Fitting a minibinder to a response regulator from Muribaculaceae

This site posed the problem of covering greasy side chains and the hydrogen-bonding edge of a beta strand without stranding the charged groups around them. The target was a DNA-binding response regulator from Muribaculaceae, possibly just one domain of it, and the binder had 65 residues. All structures and binding outcomes here came from computation, not from experiment.

Target sequence: MMPKMDGFTMAKEIRKLSPTVPLLFLTAKSTIDDVEQGFEIGANDYLKKPFELRELIVRIKALLRRYGDNRTEDIRFAIGTYIFNVTTQTLSFGDKETELSHFEAKILERLATNIGKTVDASELMIAVWQRDEQSNRNSLHGYIHKLRRALRHDPSISIINQRGFGYMLVIRN

Starting binder: MSPPERYAKELLAFIDKAEKASGGDPDVFLAAISKKMAKLREKYGEYLPIIDPDSENPYYGKPPQ

Backbone model:
């Protein structure tokens, strides 16, 4: 069941977290007040109700074309014999390349930035989900398992569970 | 291909399927798209907020879990 929150409040929260993400409003009204609220939040497009499904599809496709228009510089980490490309969310081992999920990549980035140091479970959850909730702790455990599998070809690499504290990425000589 | 490009490619490819399954009903279409977007966000870290400001239950404007 979804929590109750009006759409303008939700959009303001999204803009705090993601200032540039494409955003589409569906609105029953086209009054001056509604348009002003949309501009204040920074909406990229809006569609007045009632609308045809084709209109909705056209606007979604237009917003999706904006994804990937600009490439950023690659950010890379060496993790043992692996190269982790944060920008593309990939692990390279020799000539093999593996895609990580977004959450796997975010967690690995925090661990790789702090090699040999325990990163608190709370810090990892905040970095990934922007909040520390108990429901995210089980998900974190699952992503750590997936990262261990992804890094298995270099036996010098370990992700150690520091029970009650967090996780630590270690590379042994 | 970058995660934003992969997200867009996969979601665009899904739109025709969602449209057919919807039978032309925008609410059915939006439900299908919202579900797909949640999966793709986990995979690529991208999302496209679609918000109904007049509703107590906005569609995809809710922060991801």
């Amino acid at each position: 069941m979804m929590p109750k929150m009006d759409g303008f409040t939700m959009a303001k929260e999204i803009r705090k977290l993601s200032p540039t993400v494409p955003l589409l409003f569906l609105t029953a009204k086209s009054t001056i007040d509604d348009v002003e609220q949309g501009f204040e939040i920074g909406a990229n497009d809006y569609l007045k109700k009632p609308f045809e499904l084709r209109e909705l599809i056209v606007r979604i496709k237009a917003l999706l074309r904006r994804y990937g228009d600009n490439r950023t510089e690659d950010i890379r980490f060496a993790i043992g014999t692996y190269i982790f490309n944060v920008t593309t969310q990939t692990l390279s081992f020799g000539d093999k390349e593996t895609e990580l999920s977004h959450f796997e990549a975010k967690i690995l980035e925090r661990l790789a930035t702090n090699i040999g140091k325990t990163v608190d479970a709370s810090e990892l959850m905040i970095a990934v989900w922007q909040r520390d909730e108990q429901s995210n702790r089980n998900s974190l455990h699952g992503y750590i398992h997936k990262l261990r599998r992804a890094l298995r070809h270099d036996p010098s690499i370990s992700i150690i569970n520091q029970r009650g504290f967090g996780y630590m990425l270690v590379i042994r000589n | 291909m970058s995660p934003p490009e992969r997200y867009a490619k996969e979601l665009l490819a899904f739109i025709d399927k969602a449209e057919k399954a919807s039978g032309g009903d925008p609410d059915v279409f939006l439900a299908a798209i919202s579900k797909k977007m949640a999966k793709l966000r986990e995979k690529y870290g991208e999302y496209l907020p679609i918000i109904d400001p007049d509703s107590e239950n906005p569609y995809y404007g809710k922060p991801p879990q």

The starting binder laid two helices against a target helix bearing Ile57, Lys61 and Leu64, and paired a short strand with Leu24 and Leu26. Each step mutated the template, the best design so far, beginning with this one. Below, mutations are always in the binder, and residues with three-letter names belong to the target unless marked otherwise.

Step 1 changed leucine 30 to lysine, glutamate 42 to threonine and aspartate 52 to arginine. The old residues had touched Leu56, His102 and Phe103, and Lys49, respectively. Predicted affinity decreased. The binder shifted, the threonine found no steady partner, and the salt bridge to Lys49 disappeared. Reversing a charge beside that lysine probably contributed.

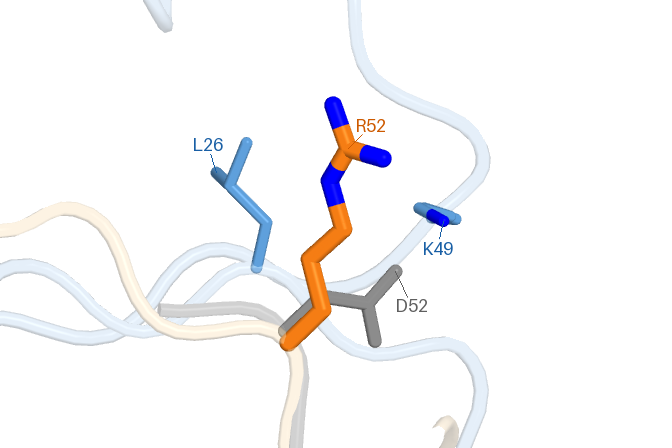
Aspartate 52 to arginine near Leu26 and Lys49, with the old side chain gray, the new one orange and target residues blue. In every panel, a dashed line is a polar contact in that particular model; the text follows the consensus of the predictions, so the two can differ.

Step 2 changed tyrosine 47 to phenylalanine, proline 53 to arginine and proline 58 to aspartate. The tyrosine had hydrogen-bonded to Ser18, proline 53 had rested on Gly7, Phe8 and Phe25, and proline 58 had no steady contact. Predicted affinity held level. The arginine paired with Asp34 but also approached Lys29, so attraction and repulsion may have cancelled.

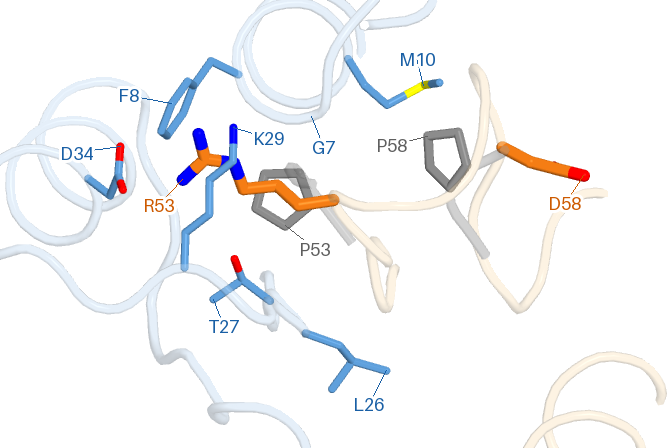
Proline 53 to arginine and proline 58 to aspartate, with Phe8, Met10, Lys29 and Asp34.

In step 3, leucine 11 went to tyrosine and leucine 12 to glutamine. Both had packed against Leu64, the second also against Lys61. The result was a decrease in predicted affinity. Both replacements still reached Leu64, but the Lys61 contact vanished, as did hydrogen bonds from the binder's Tyr47. The more polar pair perhaps suited Leu64 less well.

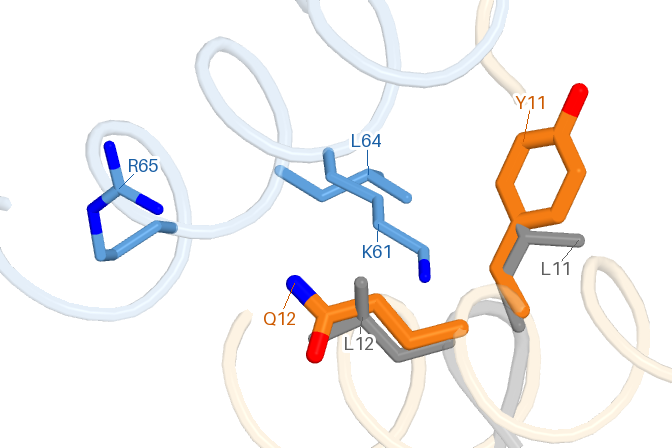
Leucine 11 to tyrosine and leucine 12 to glutamine, with Lys61, Leu64 and Arg65.

Step 4 combined leucine 12 to aspartate, glutamate 19 to aspartate, proline 49 to leucine and isoleucine 51 to tyrosine. The first two had touched Lys61, Leu64 and Ile57, while the strand pair had covered Leu23 and its neighbors. Predicted affinity increased, and this became the template. The aspartates formed salt bridges with Lys61 and Arg54. The leucine, which has the backbone NH that proline lacks, added a hydrogen bond to Pro22, and the tyrosine bonded to the backbone of Gly7. Any of these could have helped.

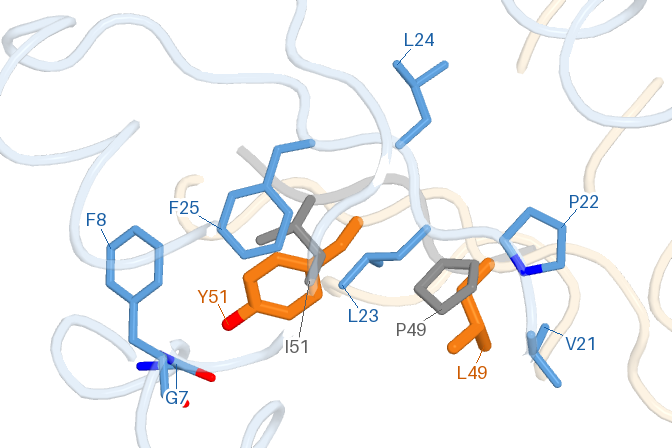
Isoleucine 51 to tyrosine and proline 49 to leucine, with Gly7 and the stretch from Val21 to Phe25.

Step 5 took alanine 8 to isoleucine, isoleucine 15 to tyrosine, tyrosine 51 to valine and proline 53 to histidine. The first two had lain along the Ile57 to Tyr67 stretch, tyrosine 51 had covered Gly7, Ala11 and Phe25, and the proline had grazed Lys4 and Leu26. Predicted affinity stayed about the same. Valine lost Gly7 and Ala11, but histidine reached Gly7, Phe8 and Phe25, possibly compensating.

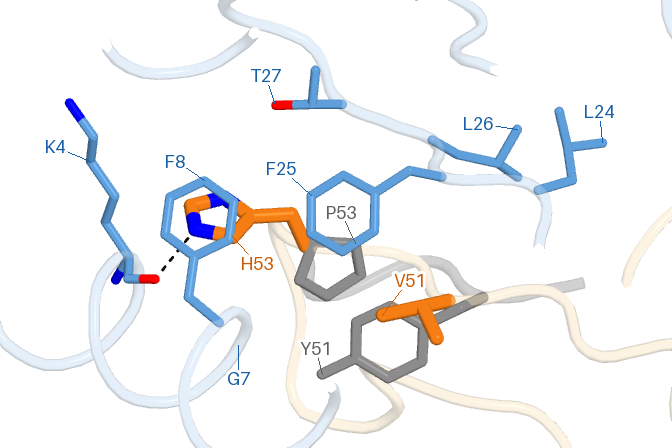
Tyrosine 51 to valine and proline 53 to histidine, with Gly7, Phe8, Phe25 and Leu26.

Step 6 changed phenylalanine 29 to histidine, leucine 30 to asparagine, leucine 49 to proline and aspartate 54 to glutamate. The first two had covered Leu56 and nearby hydrophobic residues, leucine 49 had bonded to Pro22 and Leu24, and the aspartate had skimmed Ala28 and Lys49. Predicted affinity decreased sharply, and the binder could not be placed reliably. Polar groups facing a greasy patch, together with a missing backbone NH, were plausible causes.

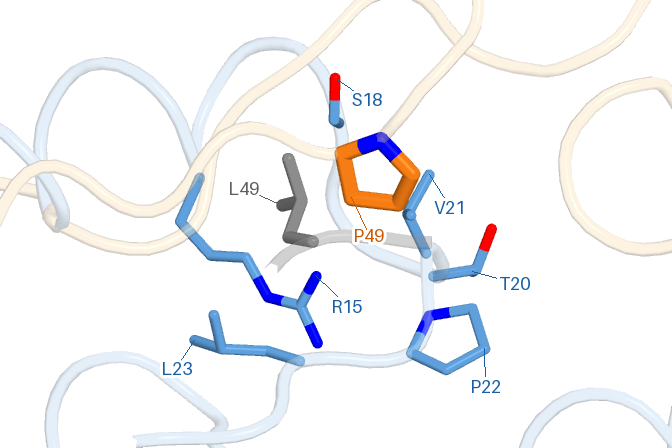
Leucine 49 to proline near Val21, Pro22 and Leu23, with the variant laid onto the template's pose.

Step 7 tried proline 3 to valine, glutamate 46 to aspartate, leucine 49 to asparagine and tyrosine 51 to proline. The proline had touched Thr88 and Gln89, the glutamate had brushed Ser18 and Val21, and the strand pair had bonded to Pro22, Leu24 and Leu26. There was no appreciable change in predicted affinity. Asparagine kept both backbone bonds, suggesting that these mattered more than the side chain at 49. The new proline lost its Leu24 bond but packed on Met10, Ile14 and Phe25, and valine gained a backbone bond to Thr87.

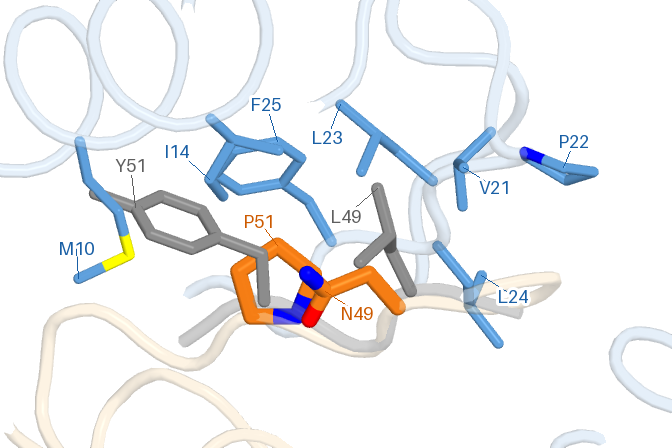
Tyrosine 51 to proline and leucine 49 to asparagine, with Met10, Ile14, Pro22, Leu24 and Phe25.

Step 8 changed serine 22 to aspartate, tyrosine 47 to aspartate, isoleucine 50 to valine and tyrosine 51 to aspartate. The serine had grazed Leu53, tyrosine 47 had met Tyr67, the isoleucine had covered Leu26 and Ile60, and tyrosine 51 had lain against Ala11 and Phe25. Predicted affinity decreased greatly, leaving no trustworthy model of the complex. Burying a carboxylate at 51 would cost it its water, a likely penalty, though not one tested alone.

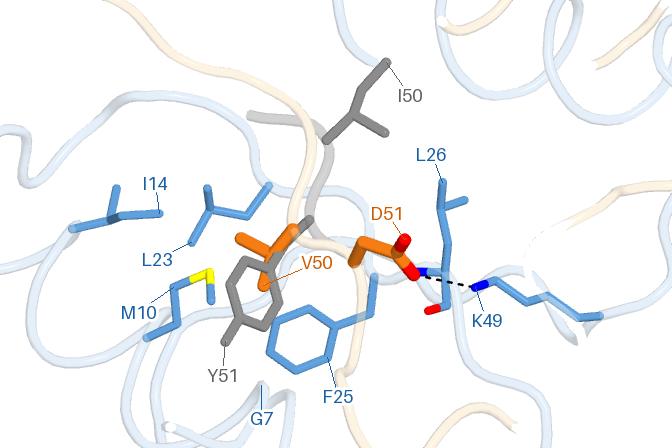
Tyrosine 51 to aspartate and isoleucine 50 to valine, with Gly7, Leu23, Phe25 and Leu26.

In step 9 the mutations were glutamate 5 to alanine, aspartate 19 to alanine, phenylalanine 29 to methionine and glutamate 42 to aspartate. Glutamate 5 had skimmed Tyr67, aspartate 19 had paired with Arg54, the ring had covered Leu53, Leu56 and Ile57, and glutamate 42 had engaged His102, Phe103 and Tyr143. Predicted affinity barely moved. Methionine kept only Leu53, and the new aspartate only the backbone bond to His102. The lost contacts, including the salt bridge, were apparently dispensable.

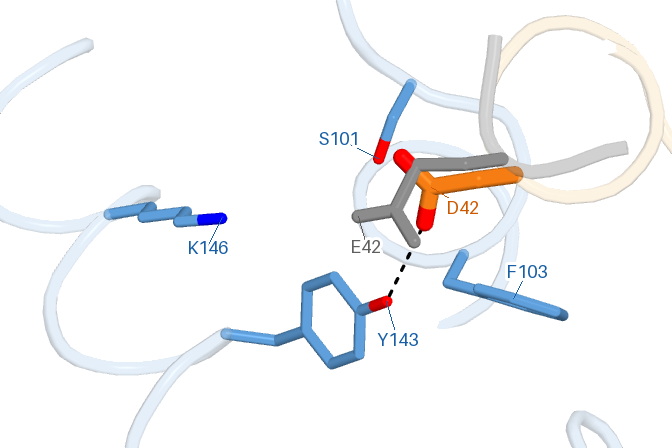
Glutamate 42 to aspartate, with Ser101, Phe103, Tyr143 and Lys146.

Step 10 changed glycine 24 to tyrosine and glutamate 46 to proline, where there had been only glancing contacts with Leu53 and with Ser18 and Val21. Predicted affinity was essentially unchanged. The proline settled against His102, while the tyrosine hardly reached the target, so its bulk probably buried little.

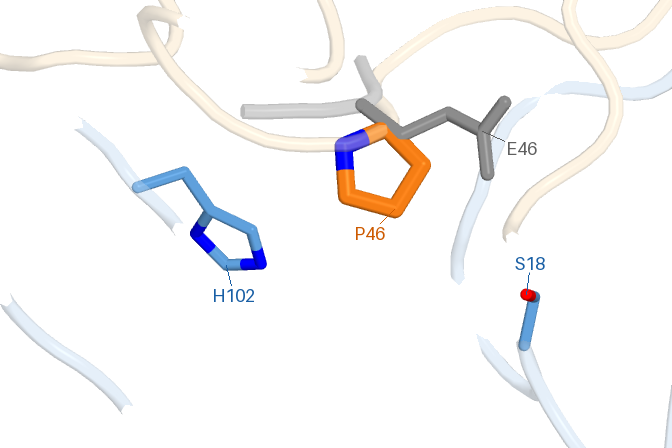
Glutamate 46 to proline, with Ser18 and His102.

Step 11 brought proline 3 to valine, aspartate 12 to serine, tyrosine 47 to phenylalanine and tyrosine 60 to phenylalanine. These had, in order, touched Thr88 and Gln89, paired with Lys61, met Tyr67 and brushed Leu26. The design matched the template in predicted affinity. Both phenylalanines kept their contacts, so neither hydroxyl seemed necessary. Serine gave up the salt bridge, perhaps offset by valine's backbone bond to Thr87.

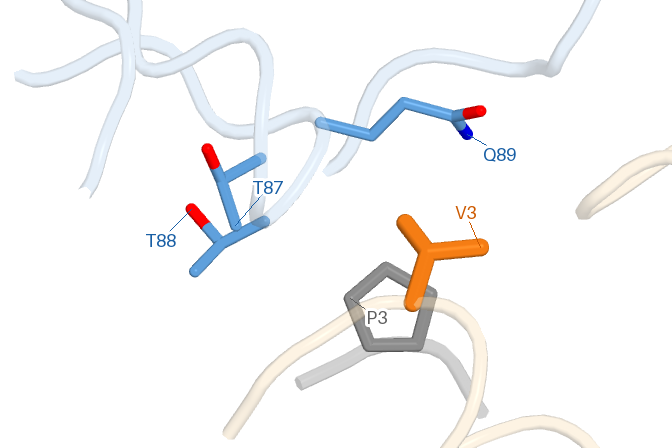
Proline 3 to valine, with Thr87, Thr88 and Gln89.

Step 12 paired glutamate 46 to proline with tyrosine 59 to phenylalanine. The glutamate had grazed Ser18 and Val21, and the tyrosine had rested on Ile14. An increase in predicted affinity made this the new template. Proline again met His102, and phenylalanine spread across Met10, Ala11 and Ile14. Since the proline had brought no evident gain in step 10, the ring was the likelier cause, presumably fitting this nonpolar surface better without a hydroxyl.

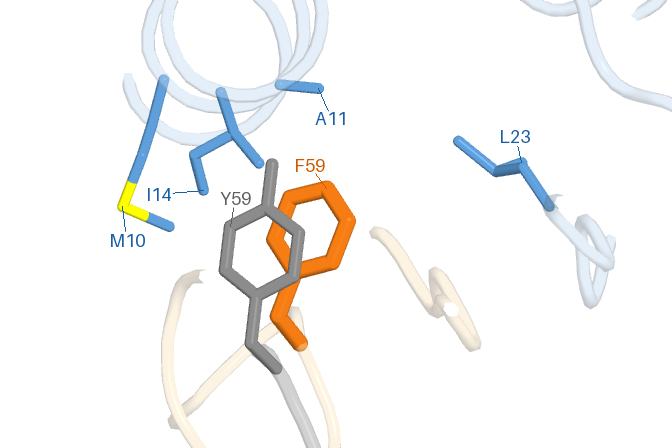
Tyrosine 59 to phenylalanine, with Met10, Ala11, Ile14 and Leu23.

Step 13 changed tyrosine 7 to phenylalanine, aspartate 25 to leucine, leucine 48 to valine and leucine 49 to phenylalanine. The tyrosine had touched Leu64, the aspartate had skimmed Leu53, leucine 48 had covered Leu63 and Leu64, and leucine 49 had met Ile14, Val21 and Leu23. Predicted affinity decreased. The shorter valine no longer reached Leu63, the ring at 49 lost Leu23, and position 7 loosened from Leu64. Poorer shape matching was the probable cost.

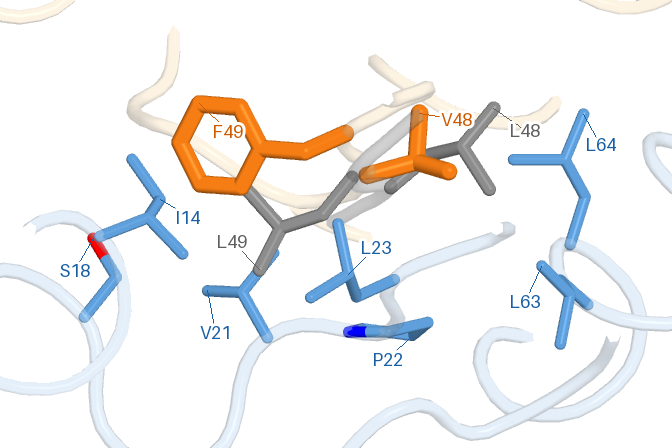
Leucine 49 to phenylalanine and leucine 48 to valine, with Ile14, Val21, Leu23, Leu63 and Leu64.

Step 14 took arginine 6 to lysine, aspartate 19 to glutamate, proline 46 to tryptophan and leucine 49 to proline. Their respective partners had been Glu99, Ile57, His102 and the strand edge at Pro22 and Leu24. Here predicted affinity decreased. Lysine kept the Glu99 salt bridge and glutamate gained one with Arg54, but tryptophan left His102 for Ile14. Proline forfeited the Pro22 bond, consistent with a preference for a backbone NH at 49.

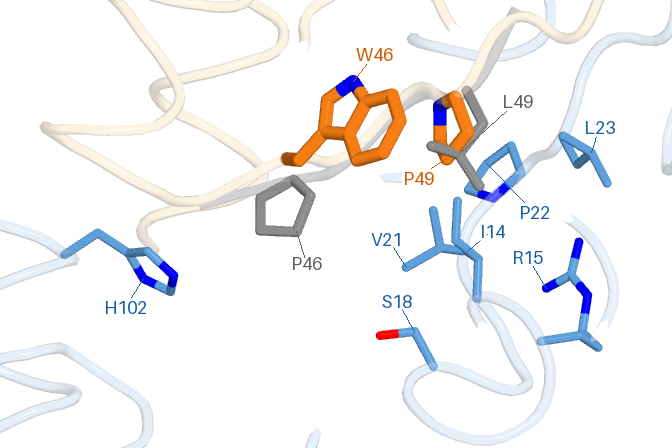
Leucine 49 to proline and proline 46 to tryptophan, with Ile14, Pro22, Leu23 and His102.

Step 15 changed alanine 8 to valine, aspartate 12 to glutamate, aspartate 16 to glutamine and tyrosine 44 to glutamine. The alanine had lain against Leu64 and Tyr67, both aspartates had paired with Lys61, and the tyrosine had brushed Gln89 and His102. A large decrease in predicted affinity followed. Both salt bridges disappeared, along with a backbone bond to His102. Losing the bridge from position 12 had been tolerated earlier, so losing both may have been the greater problem.

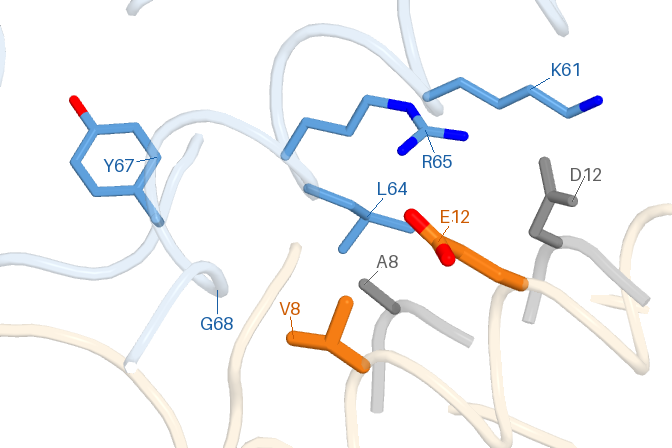
Alanine 8 to valine and aspartate 12 to glutamate, with Lys61, Leu64, Tyr67 and Gly68.

Step 16 tried glutamate 5 to proline, aspartate 54 to serine, proline 58 to glycine and tyrosine 60 to glutamate. The aspartate had paired with Lys49, the proline had touched Gly7 and Met10, and the other two had grazed Tyr67 and Leu26. Predicted affinity decreased steeply. Serine only skimmed Lys49, the other three had no steady partners, and the binder's tip left Thr88 and Gln89. Proline may have distorted the first helix, while glycine may have loosened the loop.

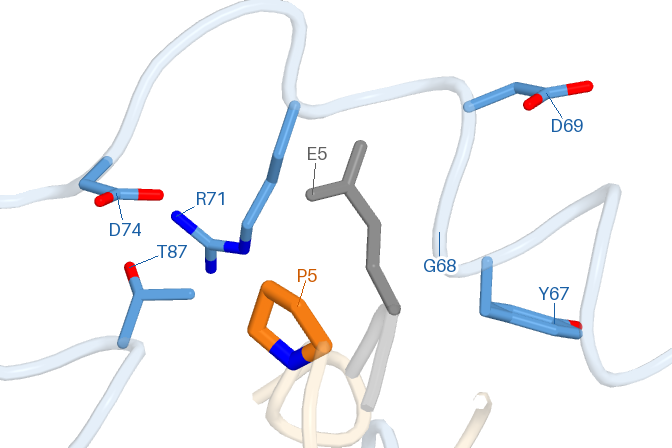
Glutamate 5 to proline, with Tyr67, Gly68, Asp69 and Thr87.

Step 17 changed proline 4 to alanine, tyrosine 51 to phenylalanine and lysine 62 to leucine. The proline had touched Tyr67, the tyrosine had covered Ala11, Phe25 and Ile41, and the lysine had no steady partner. Predicted affinity increased, and the mutations were kept. Alanine stayed on Tyr67, phenylalanine added Gly7, Phe8 and Leu23, and leucine reached Ile14. Fuller burial of nonpolar surface probably helped, though the credit could not be divided.

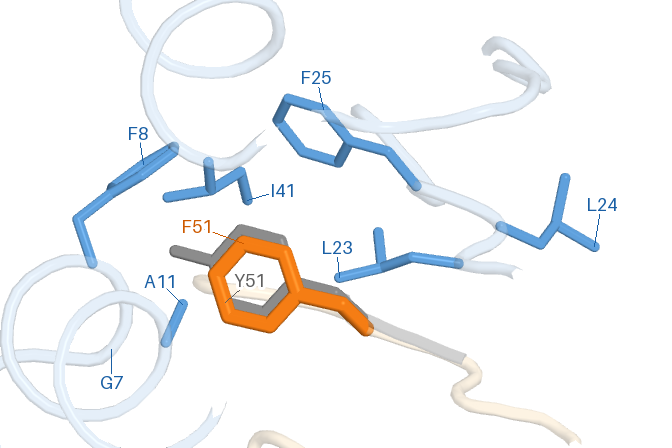
Tyrosine 51 to phenylalanine, with Gly7, Phe8, Ala11, Leu23, Phe25 and Ile41.

That design, carrying the mutations retained from steps 4, 12 and 17, was the best overall. Its predicted affinity was far above the starting binder's, and its interface was modelled with confidence.

Final binder: MSPAERYAKELDAFIDKADKASGGDPDVFLAAISKKMAKLREKYGPYLLIFDPDSENPFYGLPPQ

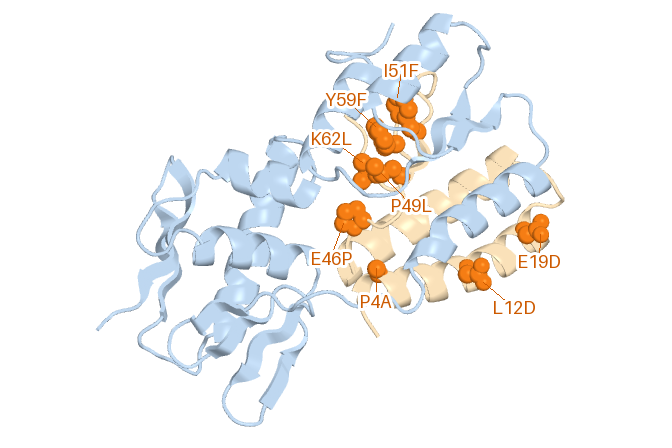
The final complex, with the target pale blue, the binder pale orange and side chains that differ from the start as orange spheres.

The predictions favored a binder strand at positions 49 to 51 paired with Pro22, Leu24 and Leu26, with a backbone NH available at 49. Around it they favored nonpolar side chains: phenylalanine at 51 against Phe8, Phe25 and Ile41, phenylalanine at 59 and leucine at 62 over Ile14, and leucine at 48 against Leu63 and Leu64. On the binder's helices, the best design kept hydrophobic residues at 11, 15, 29 and 30, aspartates at 12 and 16 beside Lys61, and a backbone bond from 42 to His102.

The predictions disfavored designs with charge at 51, polar residues at 29 and 30, proline at 49 or 5, arginine facing Lys49, or no acidic partner for Lys61. Because mutations always came in groups, each of these preferences remained an inference.